# Mutating a minibinder against a Cytophagia ABC transporter ATPase

The target is an ABC transporter ATPase from Cytophagia.

Target sequence: MYIPFKNISNKSRAWVYILNEDISEINKNKLSEYLKSICEDWQSHGTIIRSSYVVFKNRFILLFAEENTVSGCSIDASFNKLRKILNHLEIGLDSNSKIGIFKKEKMYFFDRVGIIKSIKNKTLERRDLMINTTVKNKEEYMNSWVIKIEDSWLKPLIK

Starting binder: MEEDDSEEFFFIFFRGGFVRKVIKALRKRQKKLFEQGDDDGVLFVVRIIPELEDIIEYLKRKR

This is the structural model for those sequences.
Amino acid sequence: MYIPFKNISNKSRAWVYILNEDISEINKNKLSEYLKSICEDWQSHGTIIRSSYVVFKNRFILLFAEENTVSGCSIDASFNKLRKILNHLEIGLDSNSKIGIFKKEKMYFFDRVGIIKSIKNKTLERRDLMINTTVKNKEEYMNSWVIKIEDSWLKPLIK
Amino acid sequence: MEEDDSEEFFFIFFRGGFVRKVIKALRKRQKKLFEQGDDDGVLFVVRIIPELEDIIEYLKRKR
């Protein structure tokens, strides 16, 4: 059952998917309709799941579901539907290990090794803002989606 | 050299309290911007908060 993001529980569990390129505004509208359809049809063990979605900066897809009814099988089913939609739109998923980091107004993507190297050579700074794709629920998304590199799980690696 | 330290400390402490209130207001606005799907608004607010947190740390070190 689709619930507008504003109205879904703050405890709703979150799943994050990274696109390998920015989507066009036309494809964003199509994607939004498809994501709403995934939420409308979402069930776990015959129980209707209250769910929502977010598309952030035309690059990240988040699914949210109220946690107490979500099974691993229903998660796999929602991912398979998402993958089919993205194939139809001719856009791929990136690795979940990729990290978006802002320099000025533009976001660049790095792997862990690239961040460590870039901090060492000062092309990135510990205070630069990154997308935290490890958020587990709506509350974490709204509070910690964008954080400093030094406030992330990368902190022990960038000394 | 530091005869006015108590006035400066009080003024710095008061400014620190004010800065914390501004951060709290920005966090509340951040939540609304997320709910509205205003990604540029979110990024604008999130860029400001760390700078204000640095001001608080600077004020903590002033005595």

All structures and binding outcomes here are computed predictions, not measurements.

## E35G + D39S + D54W

What does E35G + D39S + D54W do to the starting design? It is expected to hurt badly. G35 gives up the glutamate's packing against target K6 and M142, S39 loses a hydrogen bond to the backbone of target K57, and W54 cannot keep the salt bridge with target R127. The binder also shifts, and its D40 loses a salt bridge to target K57. With so much changing, no single mutation can be blamed. The starting design remains the baseline.

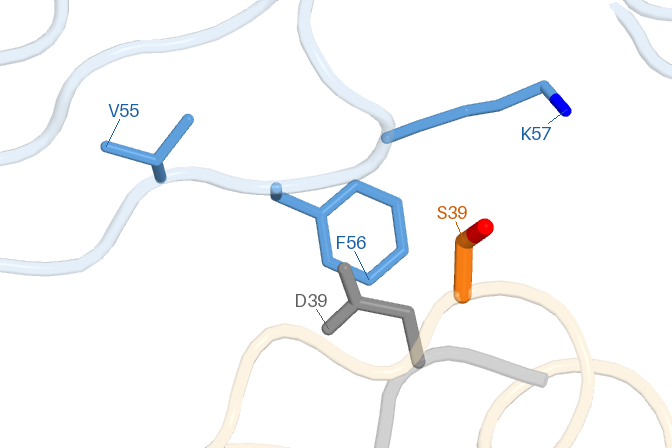
Binder D39S beside target V55, F56 and K57, with the old side chain in gray, the new one in orange and target residues in blue. These views use one predicted model apiece and draw its polar contacts as dashes; the discussion ignores those that don't recur across predictions.

## K31R + E35Q

How does K31R + E35Q, in the binder's second helix, fare? The pair is computed to be favorable. Where lysine simply rests against target M142, R31 keeps that contact and adds a salt bridge to target E139 and a hydrogen bond to N143. Q35 lies against target K6 and M142, as the glutamate does. Arginine's broad, charged tip can engage several partners, which plausibly explains the gain, though this variant does not isolate it. Both mutations enter the baseline.

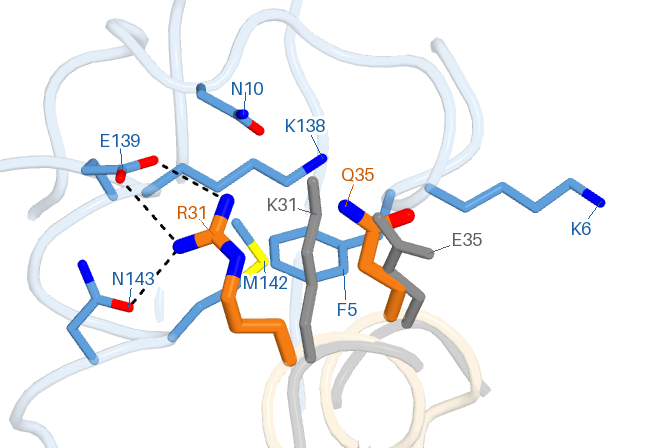
Binder K31R and E35Q among target residues including K6, E139, M142 and N143.

## R27N + D39E

What comes of R27N + D39E? This variant is expected to hurt. N27 loses only a glancing contact with target N143, and E39 preserves the aspartate's contacts with target F56 and K57. However, binder L43 comes away from those same residues, and binder R47 stops packing against target E105. The longer glutamate may disturb its neighbors' fit. Neither mutation is kept.

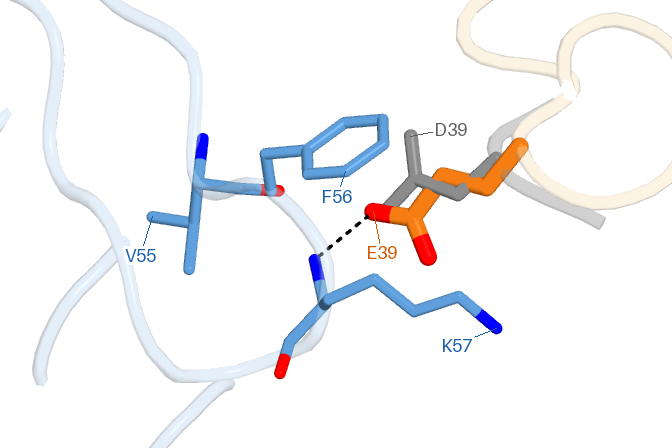
Binder D39E next to target V55, F56 and K57.

## D39P + P50A + D54H

Does D39P + P50A + D54H suit the binder's third helix? Together, these mutations are expected to help. P39 sits against target F56 and K57, although the hydrogen bond to the K57 backbone goes. A50 retains contact with target K148, and H54 trades the salt bridge with target R127 for a hydrogen bond and packing.

Proline is generally tolerated near the start of a helix and disruptive in the middle, so the third helix may benefit from both backbone changes. The credit cannot be divided, and all three join the baseline.

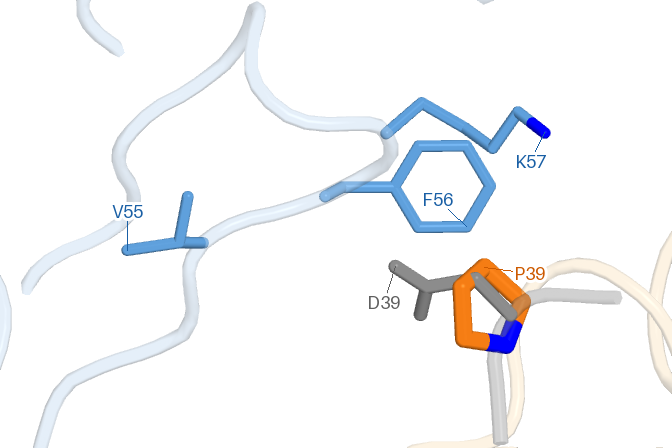
Binder D39P alongside target V55, F56 and K57.

## F34L + V46A

What happens when F34L + V46A shrinks two hydrophobic side chains? The change is computed to be roughly neutral. L34 still meets target Y141 and M142 but misses W145, while A46 keeps touching target L129 and V146. Binder Q30 and Q35 lose hydrogen bonds, perhaps offset by binder V42 and L43 settling against target F56. The baseline stays as it is.

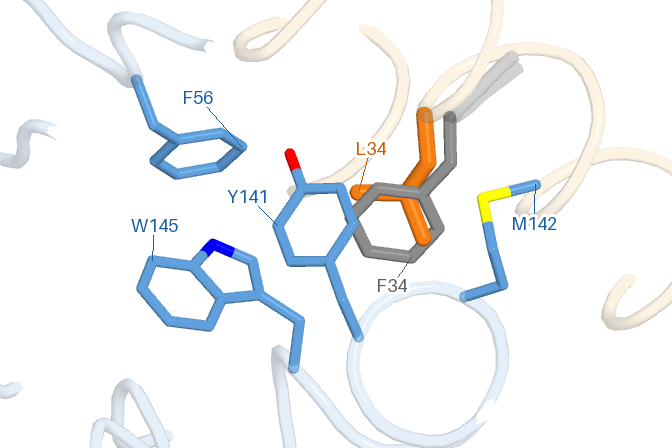
Binder F34L with target F56, Y141, M142 and W145.

## R31E + D40E

How do the two glutamates of R31E + D40E perform? They are computed to be strongly unfavorable and are not kept. E31 still touches target M142 but loses the arginine's links to E139 and N143. E40 preserves the salt bridge with target K57, yet brings its charge close to target E105. A lost attraction and a new repulsion probably both contribute.

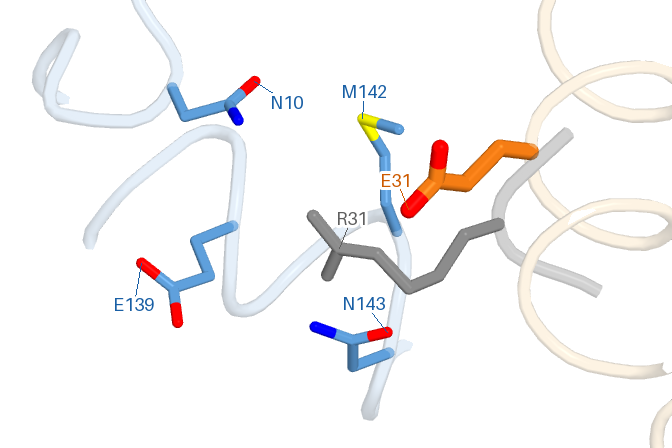
Binder R31E near target N10, E139, M142 and N143.

## F34L + G37Q + V46A

What if a loop mutation joins an earlier pair, giving F34L + G37Q + V46A? It is expected to neither help nor hurt, so the baseline stands. Q37 only grazes target F5, Y53, V54 and V55, where glycine has no lasting contact. Again A46 holds its contacts, L34 misses target W145, and binder Q30 loses its hydrogen bonds. The glutamine's touch seems too light to matter.

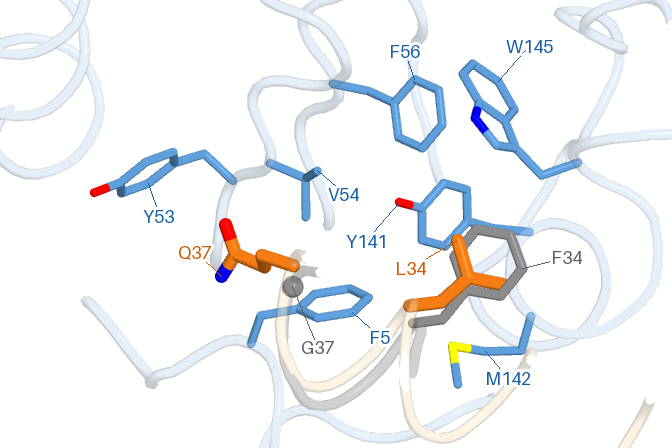
Binder F34L and G37Q with target residues including F5, Y53, Y141 and W145.

## Q35K + A50Q + H54Y

Where does Q35K + A50Q + H54Y lead? The combination is computed to be unfavorable and is dropped. Q50 gains a hydrogen bond to the backbone of target R127 and contact with L129. Against that, K35 loses the hydrogen bond to target K138, Y54 loses the one to target R127, and binder E53 no longer pairs with target K148. Those losses apparently outweigh the gains, and lysine may be a poor neighbor for the target's positive K6 and K138.

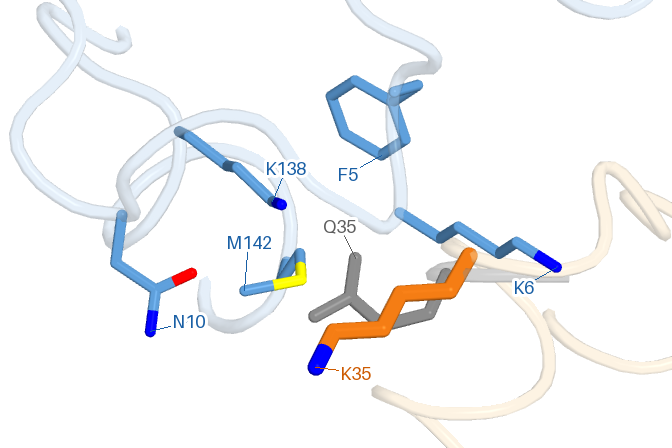
Binder Q35K beside target residues including K6, K138 and M142.

## P39Y + A50V

What is the effect of the larger side chains in P39Y + A50V? They are expected to make little difference. Y39 stays on target F56 and forms a hydrogen bond to Y141, but both it and binder L43 lose contact with target K57. V50 reaches target R127 as well as K148. The exchange looks about even, and the baseline is unchanged.

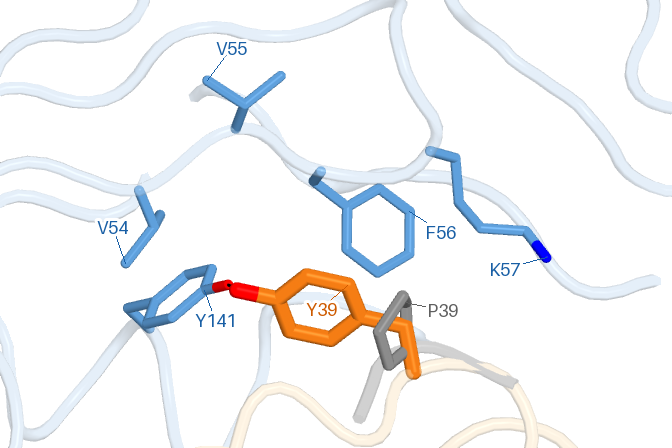
Binder P39Y among target residues including F56, K57 and Y141.

## R31E + A50V

How does R31E + A50V compare with the baseline? It is expected to hurt and is set aside. V50 touches target K148 just as alanine does, while E31 again forfeits the bonds to target E139 and N143. Binder Q30 also loses its hydrogen bond to the target's N143 backbone. Both variants containing R31E fall behind, suggesting that a negative charge fits poorly near target E139.

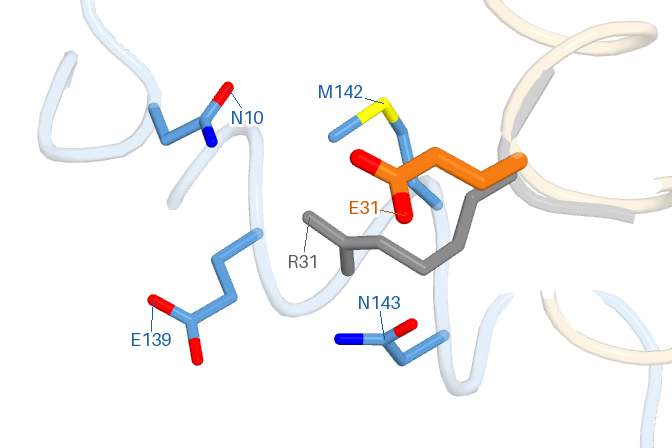
Binder R31E shown with target N10, E139, M142 and N143.

## R47Q + E51N

Does removing two charges with R47Q + E51N matter? The effect is computed to be about neutral, and the baseline is retained. Q47 leans on target L129 as the arginine does, whereas N51 loses the salt bridge with target R127. That bridge may be worth little, as is common when water competes for surface charges.

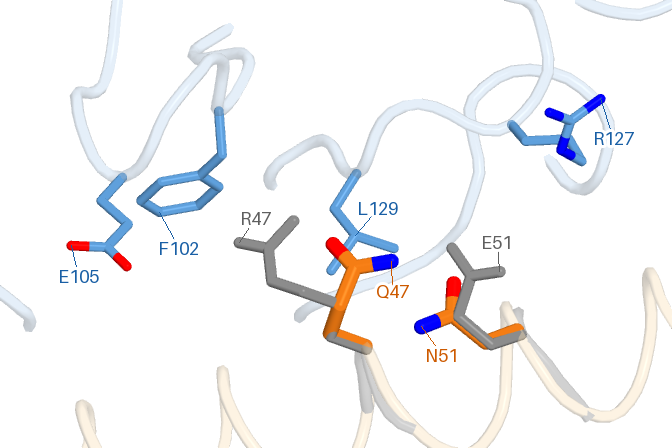
Binder R47Q and E51N with target F102, E105, R127 and L129.

## L43A + A50L

What follows when L43A + A50L swaps a leucine and an alanine? The swap is computed to be highly unfavorable and is discarded. In the baseline, L43 nestles against target K57, F102 and V146, and A50 touches target K148. The variant cannot be placed reliably on the target, leaving no new contacts to interpret. Loss of the leucine's hydrophobic packing is a reasonable suspect, but crowding at binder position 50 is also possible.

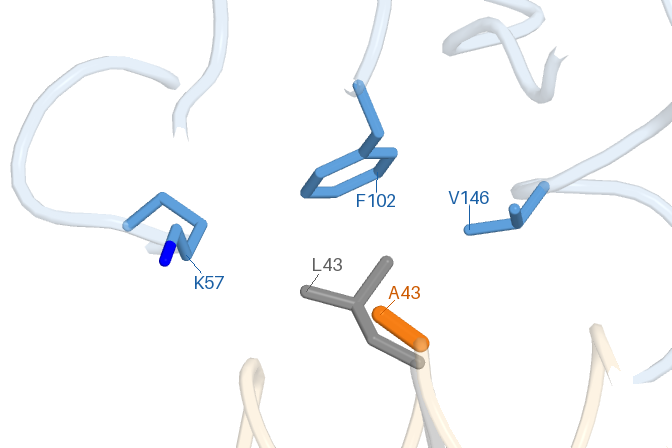
Binder L43A with target K57, F102 and V146.

## D40Q + L43V + R47M

How does the third helix take D40Q + L43V + R47M? This trio is expected to hurt substantially, so the baseline holds. Uncharged Q40 loses the salt bridge with target K57, and V43 keeps target F102 but no longer reaches K57 or V146. M47 retains target L129 and adds E105. Valine may be too short for this patch, with the missing salt bridge adding to the cost.

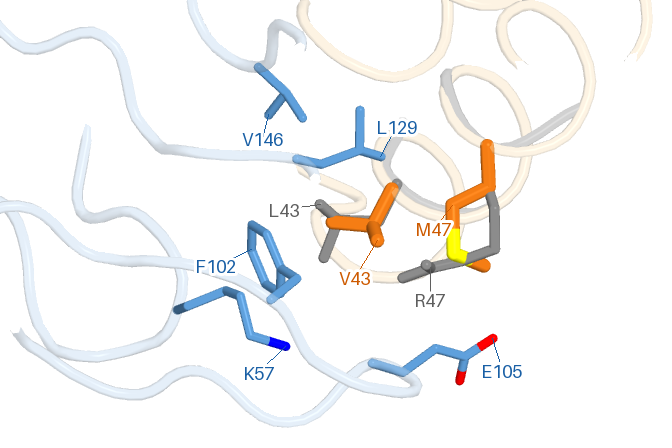
Binder L43V and R47M beside target K57, F102, E105, L129 and V146.

## R31K + L43F

What about R31K + L43F? This pair is computed to be very unfavorable and is not adopted. No dependable bound arrangement emerges, so contacts cannot explain the result. The mutations remove the arginine that pairs with target E139 and the leucine that meets target F102 and V146. Since the starting design finds a modelled position with K31, suspicion falls on the bulkier, stiffer phenylalanine, though it is not tested alone.

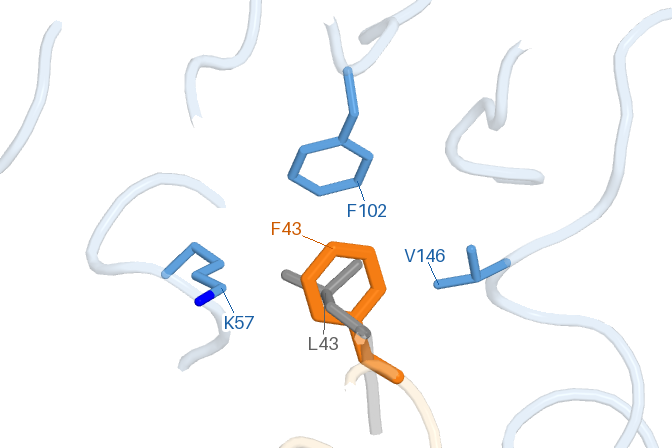
Binder L43F shown with target K57, F102 and V146.

## D40W + A50V

What does D40W + A50V bring? It is expected to hurt, and neither mutation carries forward. W40 lies against target E105 in place of the aspartate's salt bridge with target K57, while V50 maintains contact with target K148. The aromatic packing seems an inadequate replacement for the charge pair.

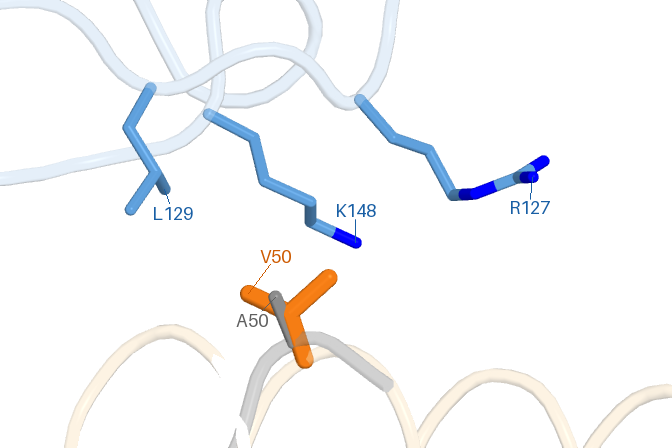
Binder A50V near target R127, L129 and K148.

## Q30H + R31K + R47T

How does Q30H + R31K + R47T turn out? It is computed to be unfavorable by a wide margin. H30 only brushes target M142, losing the glutamine's hydrogen bonds to the backbone of M142 and N143. K31 keeps target M142 but lacks the bonds to E139 and N143, and T47 scarcely reaches target L129. Loosening contacts on both helices at once probably accounts for the large drop.

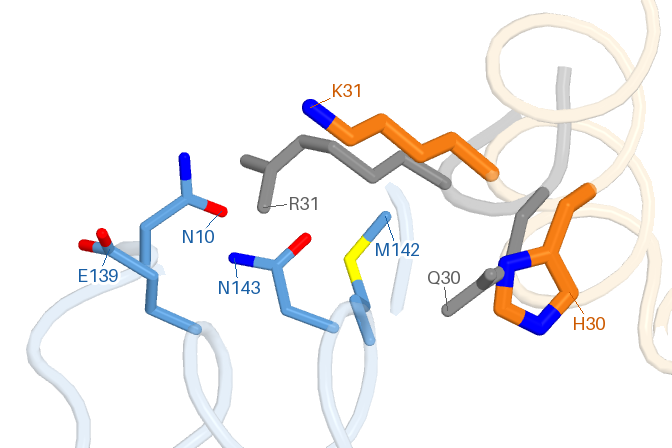
Binder Q30H and R31K with target N10, E139, M142 and N143.

## K31R + E35Q + D39P + P50A + D54H

The best design overall carries these five mutations. It is predicted to bind better than the starting design, and its interface is modelled with confidence.

Final binder: MEEDDSEEFFFIFFRGGFVRKVIKALRKRQRKLFQQGDPDGVLFVVRIIAELEHIIEYLKRKR

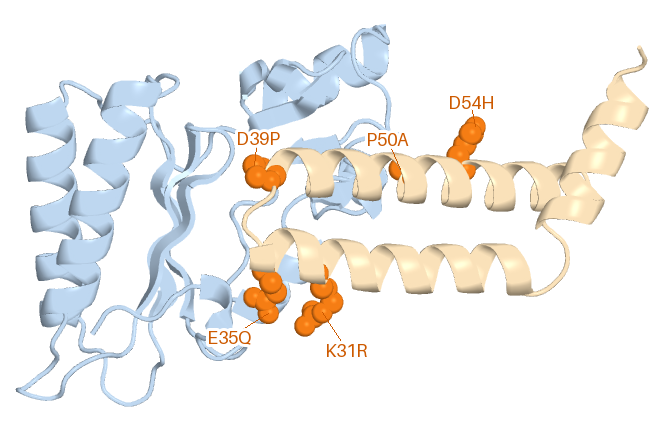
The final complex, with the target in pale blue, the binder in pale orange and side chains that differ from the start as orange spheres.

## What this target wants from a binder

Every variant combines mutations, so preferences at single positions are inferences. On the binder's second helix, the predictions favor arginine at 31, which engages target E139, M142 and N143. They also favor glutamines at 30 and 35, whose amides hydrogen bond to the target backbone and to target K138, respectively. Binder position 34 supplies hydrophobic packing against target Y141 and M142, with either phenylalanine or leucine.

On the third helix, they favor leucine at 43 against target F102 and V146, and aspartate at 40 opposite target K57. Binder P39, A50 and H54 do well as a set. There appears to be more freedom at binder 46, 47 and 51, where variants with alanine, glutamine and asparagine, respectively, hold level.

The predictions argue against a negative charge at binder 31, a smaller or bulkier side chain at 43, and giving up the short acidic side chain at 40. Extra contacts elsewhere show no sign of making up for those losses.